# A minibinder against phosphoribosyl-ATP pyrophosphatase

The binder covered a largely helical surface of phosphoribosyl-ATP pyrophosphatase from Hyphomicrobiales. A phenylalanine and a leucine formed its nonpolar middle, with acidic residues alongside and a lysine and a histidine toward one end. The 83-residue binder lay against this surface with its first and third helices.

Target sequence: MSAFTLQDLAAIISQRSGSSAEKSYTKSLLEGGKHRVAKKFGEEAFELALATVDGTNADVKAEAADVLYHMLVLLQARGIPVADVLNELETRTQQSGHQEKASRAPGG

Starting binder: SPERQRQLEANKQGLRDLFKAFDKISLKEQIKLAEELTAKVKKHLAEEQAKKHPSPRIIANAKIFLAAIKFLKGLAESHLAAQ

Here is the predicted structure of the unmutated complex.
């Protein structure tokens, strides 16, 4: 059984941004432009920061979910596929491991 | 603890109120408000840091609020420049 992924969430957000059934919130954010989307993302990020310092694991989980949602709305607003972001992260982790390996394999 | 949970909810509400207050005023007024709030929070931060036994939690929360105000000011400046 596959786990729910960020790509699944991105697809849901993309579908909802074009659907009349969900046009009240997600579409309202996107119609407000990049400054509104950036502002809402920032608000959720600062709420997560507060929960990290003073909250329970449940508080952090709830705020983290809000941050992930609004990050994907931000990507939708800029037309950036979430897969591109994940590929960037994969490249960084592979390069970090490769670079560490190279630095530790001098001909001895 | 129940006291820590009440404090978290109060701080989260304060953050939400901050963002809502900025949404209700013009971009130029947002920048002015950000400057005023920065001064007030910096003063409170300095007062806490000067205590014999400063609270790390209060300091961290004040720094988070300062970061939020800086973000709101920068966003308002960017928005104003784009008009």
């Amino acid at each position: 059984m596959s786990a729910f992924t960020l790509q699944d969430l991105a697809a849901i957000i993309s579908q909802r941004s074009g659907s009349s059934a969900e046009k009240s919130y997600t579409k309202s954010l996107l119609e407000g432009g990049k400054h509104r989307v950036a502002k809402k993302f920032g608000e959720e990020a600062f709420e997560l920061a507060l929960a990290t310092v003073d909250g329970t694991n449940a508080d952090v989980k709830a705020e983290a979910a809000d941050v992930l949602y609004h990050m994907l709305v931000l990507l939708q607003a800029r037309g950036i596929p979430v897969a591109d972001v994940l590929n960037e992260l994969e490249t960084r982790t592979q390069q970090s491991g490769h670079q560490e390996k190279a630095s530790r394999a001098p001909g001895g | 603890s129940p006291e820590r949970q009440r404090q978290l909810e109060a701080n989260k509400q304060g953050l939400r109120d901050l963002f809502k207050a900025f949404d209700k005023i013009s971009l130029k007024e947002q920048i002015k408000l950000a400057e005023e709030l920065t001064a007030k929070v910096k003063k409170h931060l300095a007062e806490e840091q000067a205590k014999k036994h400063p609270s790390p939690r209060i300091i961290a929360n004040a720094k988070i609020f300062l970061a939020a105000i800086k973000f709101l000011k920068g966003l308002a400046e960017s928005h104003l420049a784009a008009q």

All structures and binding changes here were computed, not measured. Each step mutated the baseline, meaning the best binder so far, and was judged against it.

## Step 1: K12N+N61D

Binder Lys12, in helix 1, formed a salt bridge with target Glu63. Binder Asn61, in helix 3, touched target Leu50 and hydrogen-bonded to Asp54. Bearing K12N+N61D, the binder was predicted to bind less strongly. Asn12 lacked the bridge, and Asp61 put a negative charge beside target Asp54. Both mutations plausibly suited this acidic region poorly, and the baseline stood.

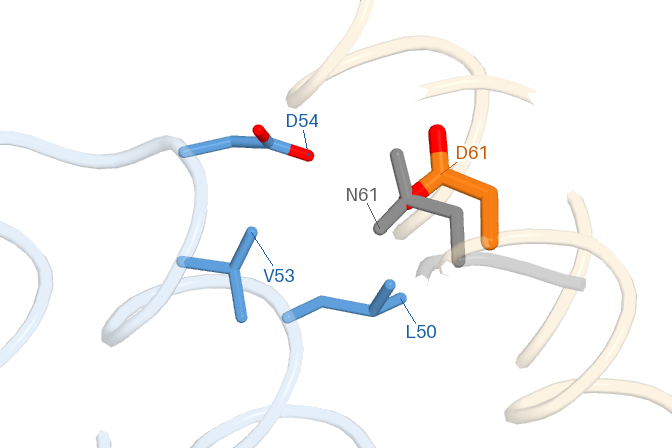
N61D near target Leu50, Val53 and Asp54, with the old side chain gray, the new one orange and target residues blue. Dashes in these pictures mark polar contacts in a single prediction; the text counts only contacts that most of the models share.

## Step 2: L15V+H79N

Binder Leu15 rested on target Phe46, Glu47 and Leu50, while binder His79 met target His35 through packing and a backbone hydrogen bond. Introduced together, L15V+H79N compromised the predicted affinity. Asn79 kept both interactions, but Val15 reached only target Leu50, which binder Phe65 no longer touched. The shorter valine probably left the center underfilled.

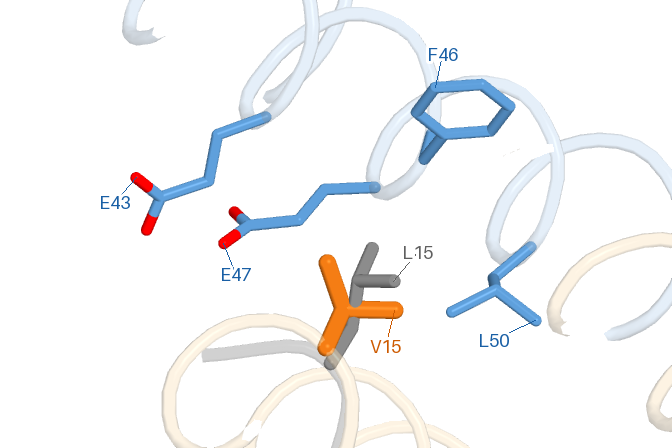
L15V with target Glu43, Phe46, Glu47 and Leu50.

## Step 3: I69H

Binder Ile69, in helix 3, made no lasting contact with the target. In the I69H variant, predicted recognition was better. His69 made none either, although binder Ala60 gained target Val53 and binder Phe19 lost target Gly42. These shifts did not clearly explain the gain. I69H entered the baseline.

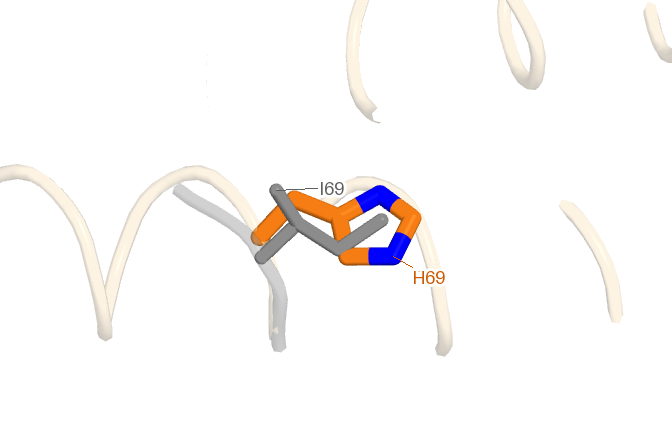
I69H, with no target residue near enough to draw.

## Step 4: R4Q+N61R

Binder Arg4 grazed target Asp54, to which binder Asn61 hydrogen-bonded. The model's output for R4Q+N61R was severely impaired binding. Gln4 had no steady contact, Arg61 only brushed target Leu50, and binder Leu8 lost much of its packing. Despite its complementary charge, arginine may have been too long to replace the asparagine, though R4Q could also have contributed.

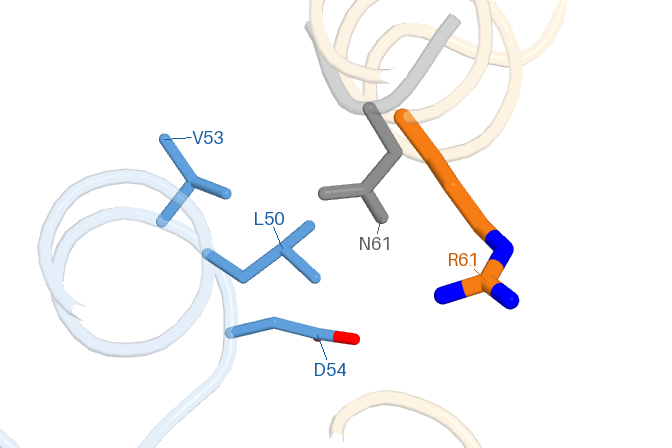
N61R with target Leu50, Val53 and Asp54.

## Step 5: F19H+F22Y

In helix 1, binder Phe19 lay against target Lys39, Glu43 and Phe46, and binder Phe22 skimmed Lys39. With F19H+F22Y, the binder was expected to bind far less strongly. Tyr22 stayed peripheral, His19 lost target Phe46, and binder Leu15 lost target Leu50. A smaller, more polar ring at 19 likely made a poor partner for the nonpolar patch.

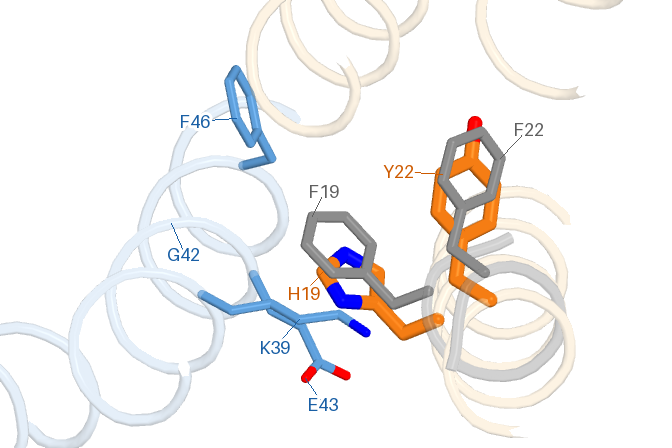
F19H+F22Y with target Lys39, Gly42, Glu43 and Phe46.

## Step 6: R16M+F65L

Binder Arg16 formed a salt bridge with target Glu47, and binder Phe65 leaned on target Leu50. R16M+F65L sharply reduced the computed affinity. Met16 could not form the bridge, Leu65 fell out of steady contact, and binder Leu8 and Asn11 lost packing. Either the missing charge or the missing ring could have been responsible.

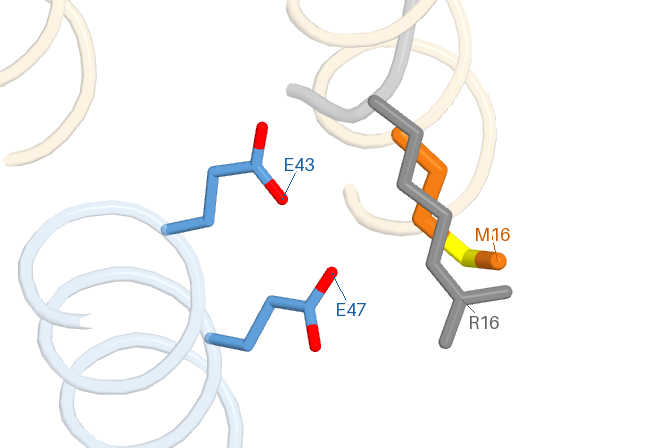
R16M with target Glu43 and Glu47.

## Step 7: Q7S+G14A

Binder Gln7 just reached target Asp54, while binder Gly14 had no regular partner on the target. In the Q7S+G14A variant, modelled recognition was better. Ser7 hydrogen-bonded to target Asp54, and Ala14 remained out of contact. The hydroxyl may have anchored helix 1 while alanine, a better helix former than glycine, steadied it. Both were carried forward, their separate contributions unknown.

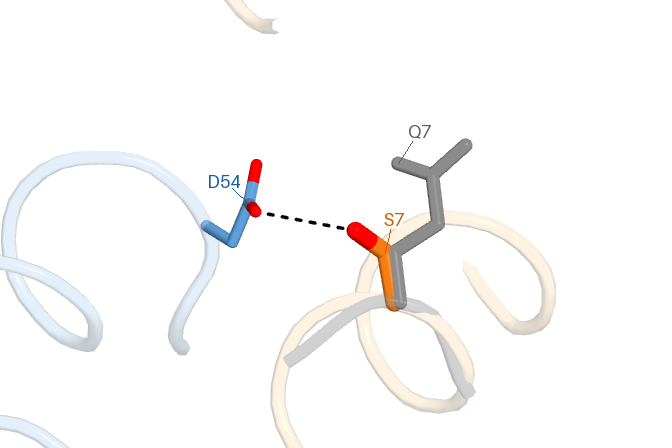
Q7S beside target Asp54.

## Step 8: L8Y

Binder Leu8 nestled against target Leu50, Ala51, Asp54 and Asp59. The prediction for L8Y was essentially unaltered binding. Tyr8 kept those neighbors and added target Gly55, while binder Arg4 settled against target Asp54. This edge apparently had room for a ring without rewarding it, so Leu8 stayed.

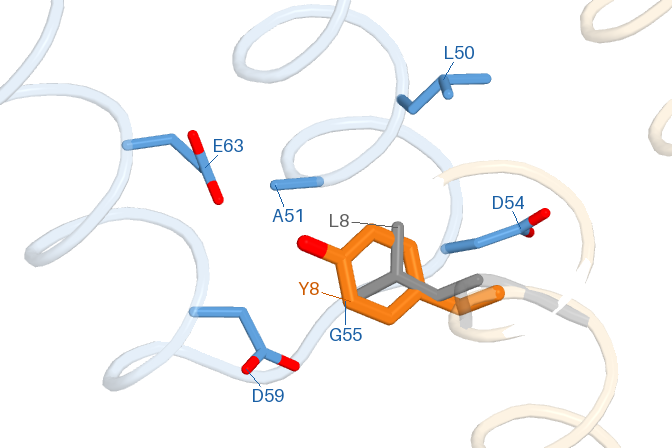
L8Y with target Leu50, Ala51, Asp54, Gly55, Asp59 and Glu63.

## Step 9: F71N+L72K

In helix 3, binder Phe71 covered target Lys39, Gly42 and Phe46, and binder Leu72 also met Lys39. Bearing F71N+L72K, the binder was predicted to bind far less strongly. It could not be placed reliably, so its new contacts were unknown. Glycine leaves space that a ring can fill, and the pair probably removed that fit while bringing positive charge near target Lys39.

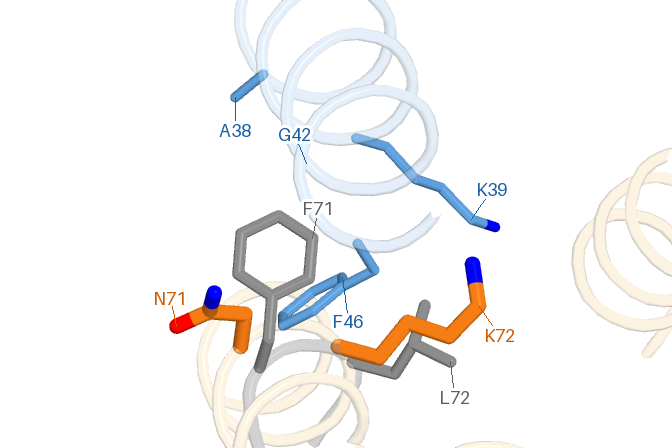
F71N+L72K laid onto the earlier design's pose, with target Ala38, Lys39, Gly42 and Phe46.

## Step 10: L8F+I64Y

Binder Leu8 occupied its site by target Leu50 and Ala51, while binder Ile64 fitted against target Phe46, Ala49 and Leu50. L8F+I64Y badly compromised the predicted affinity. Phe8 packed as Tyr8 had, but Tyr64 retained only target Leu50. Binder Gln5 gained a hydrogen bond to target Asp59, whereas the binder's Arg16 bridge and Asn61 hydrogen bond disappeared. Since position 8 had tolerated a ring, excess bulk at 64 was the likelier cause.

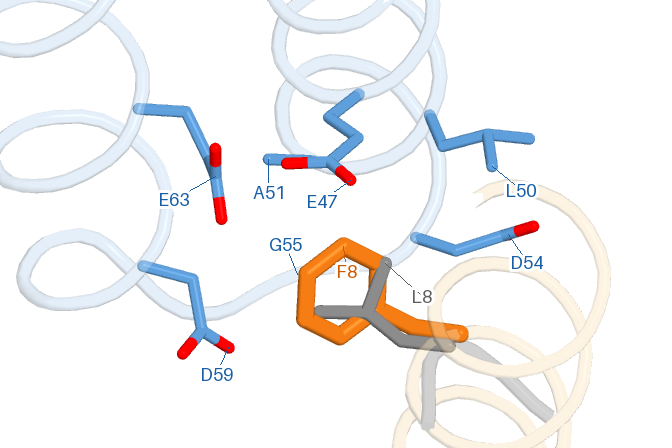
L8F with target Leu50, Ala51, Asp54, Gly55 and Asp59.

## Step 11: R4Q+F65L

Binder Arg4 lightly touched target Asp54, and binder Phe65 lay on target Leu50. In the R4Q+F65L variant, computed recognition was much poorer. Gln4 only skimmed the target, and Leu65 again lost contact, although binder Asn61 gained target Leu50. Leucine seemed too short at 65, but R4Q had also appeared in an earlier large loss, so neither could be singled out.

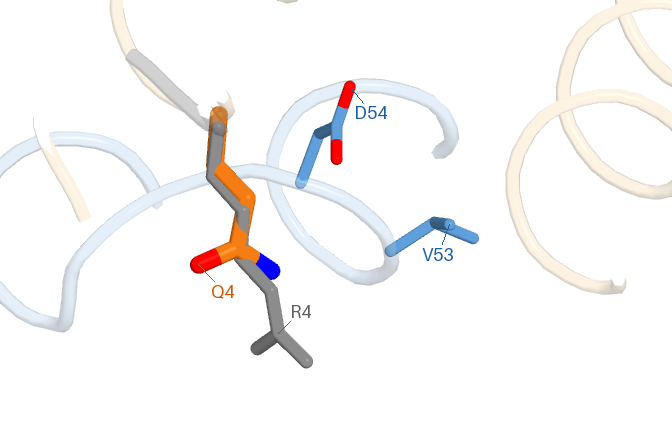
R4Q near target Val53 and Asp54.

## Step 12: L8I+K12P

Binder Leu8 packed around target Leu50, one helical turn from the bridge between binder Lys12 and target Glu63. The model gave greatly impaired binding for L8I+K12P. Neither new residue held a steady contact, binder Arg16 took over target Glu63, and binder Asn61 lost its hydrogen bond. Proline lacks the backbone NH that a helix needs and probably distorted helix 1, though isoleucine's branching may also have mattered.

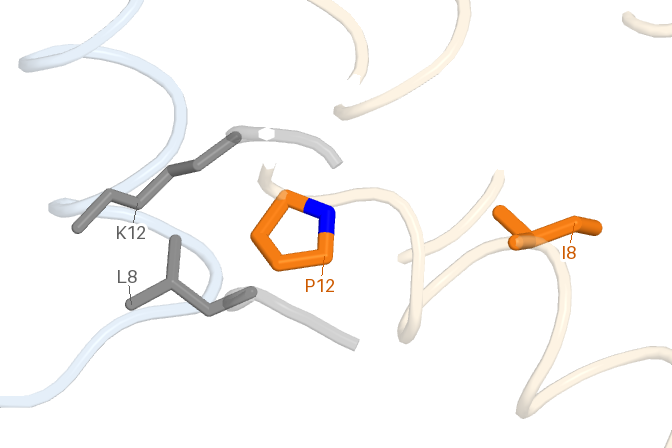
L8I+K12P with the old binder laid onto the new pose and no target residue near enough to draw.

## Step 13: R57Y+I64T

Binder Arg57 touched target Val53 and formed a salt bridge with Asp54, while binder Ile64 met target Phe46, Ala49 and Leu50. With R57Y+I64T, the binder was expected to bind less strongly. Tyr57 kept the packing without the bridge, and Thr64 lost target Ala49. Both lost charge pairing and a looser nonpolar fit were plausible causes.

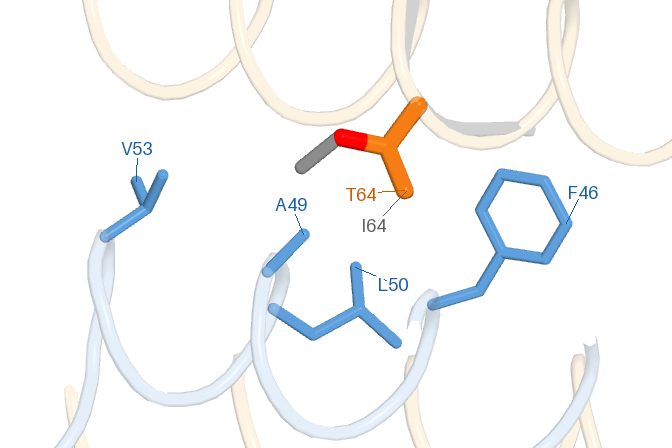
I64T with target Phe46, Ala49, Leu50 and Val53.

## Step 14: S78E+A82S

Near the end of helix 3, binder Ser78 hydrogen-bonded to target His35, which binder Ala82 grazed. S78E+A82S improved the predicted affinity. Glu78 kept the hydrogen bond and Ser82 stayed marginal, while binder His79 lost its backbone bond. Farther away, binder Arg4 hydrogen-bonded to the backbone of target Val53, and binder Asn61 packed against that valine. A carboxylate may have suited target His35 and nearby Lys34, but neither mutation was tested alone. Both joined the baseline.

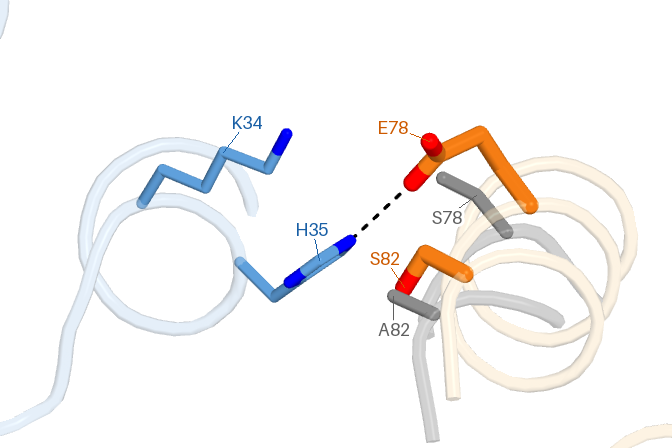
S78E+A82S with target Lys34 and His35.

## Step 15: R57A+N61D

Binder Arg57 and Asn61 both touched target Val53 and engaged Asp54, by a salt bridge and a hydrogen bond respectively. In the R57A+N61D variant, predicted recognition was poorer. Ala57 scarcely reached target Asp54, Asp61 faced it with like charge, and binder Ser7 lost its bond to it. Binder Glu9 also approached target Asp59. As in step 1, repulsion between acids was a likely contributor.

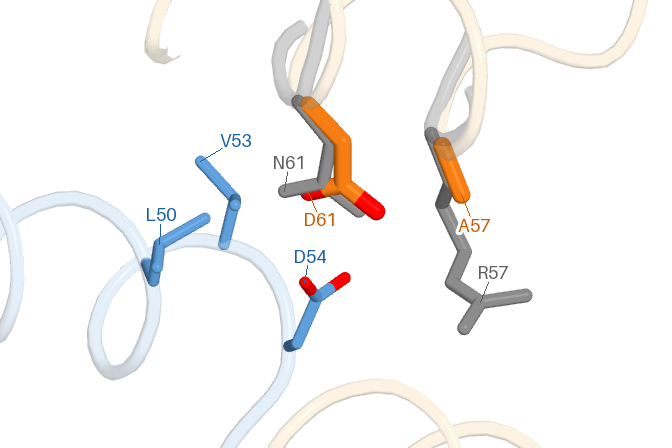
R57A+N61D with target Leu50, Val53 and Asp54.

## Step 16: L15I+F19A

Binder Leu15 and Phe19 both rested on target Phe46 and its neighbors. The computed result for L15I+F19A was impaired binding. Ile15 kept target Glu47 and Leu50, and Ala19 kept only Glu43. Neither reached target Phe46, echoing steps 2 and 5 and suggesting that covering this ring mattered.

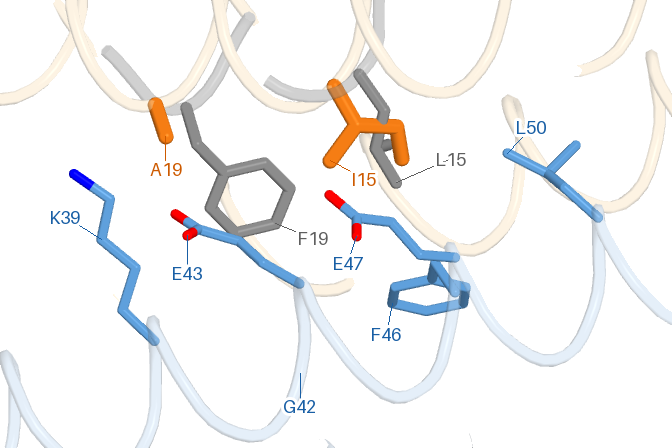
L15I+F19A with target Lys39, Glu43, Phe46, Glu47 and Leu50.

## Step 17: R16M+E78D

Binder Arg16 paired with target Glu47, and binder Glu78 hydrogen-bonded to target His35. Bearing R16M+E78D, the binder was predicted to bind with about the same strength. Met16 lost the bridge, Asp78 kept the hydrogen bond, and binder His79 regained its backbone bond. Unless the mutations offset each other, the bridge was dispensable, which pointed toward F65L in step 6. The baseline stood.

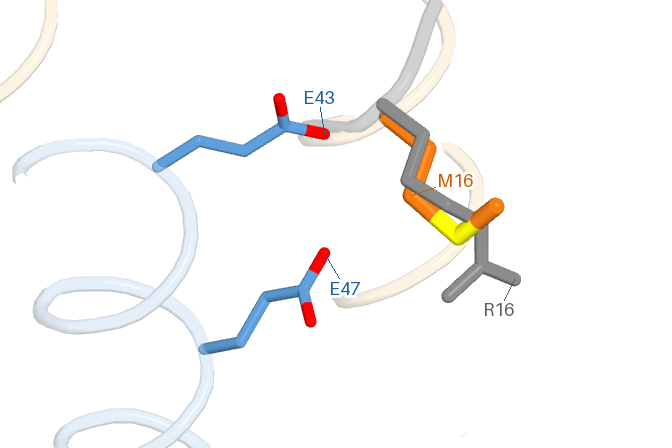
R16M near target Glu43 and Glu47.

## The resulting design

The best design, from step 14, carried Q7S+G14A+I69H+S78E+A82S. Its predicted binding was far better than that of the start, and its interface was modelled with confidence.

Final binder: SPERQRSLEANKQALRDLFKAFDKISLKEQIKLAEELTAKVKKHLAEEQAKKHPSPRIIANAKIFLAAHKFLKGLAEEHLASQ

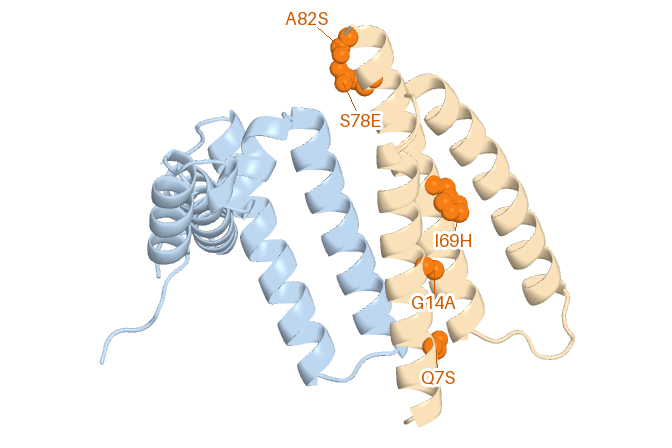
The final complex, with the target pale blue, the binder pale orange and side chains differing from the start as orange spheres.

## What the target wanted

Since most mutations came in pairs, these preferences were largely inferred. The predictions favored a well-filled nonpolar core over target Gly42, Phe46 and Leu50: leucine at binder position 15, isoleucine at 64, and phenylalanine at 19, 65 and 71, with binder Leu72 beside target Lys39. Position 8 accepted leucine or tyrosine.

Around target Val53 and Asp54, they favored hydrogen-bond donors and positive charge from binder Arg4, Ser7, Arg57 and Asn61, along with binder Lys12 opposite target Glu63. Binder Arg16 appeared less important. Target His35 was suited by either acidic residue at binder position 78. Away from direct contact, the favored binder carried Ala14 and His69.

The predictions argued against smaller or more polar core residues, a bulky ring at 64, aspartate or arginine at 61, and proline within helix 1.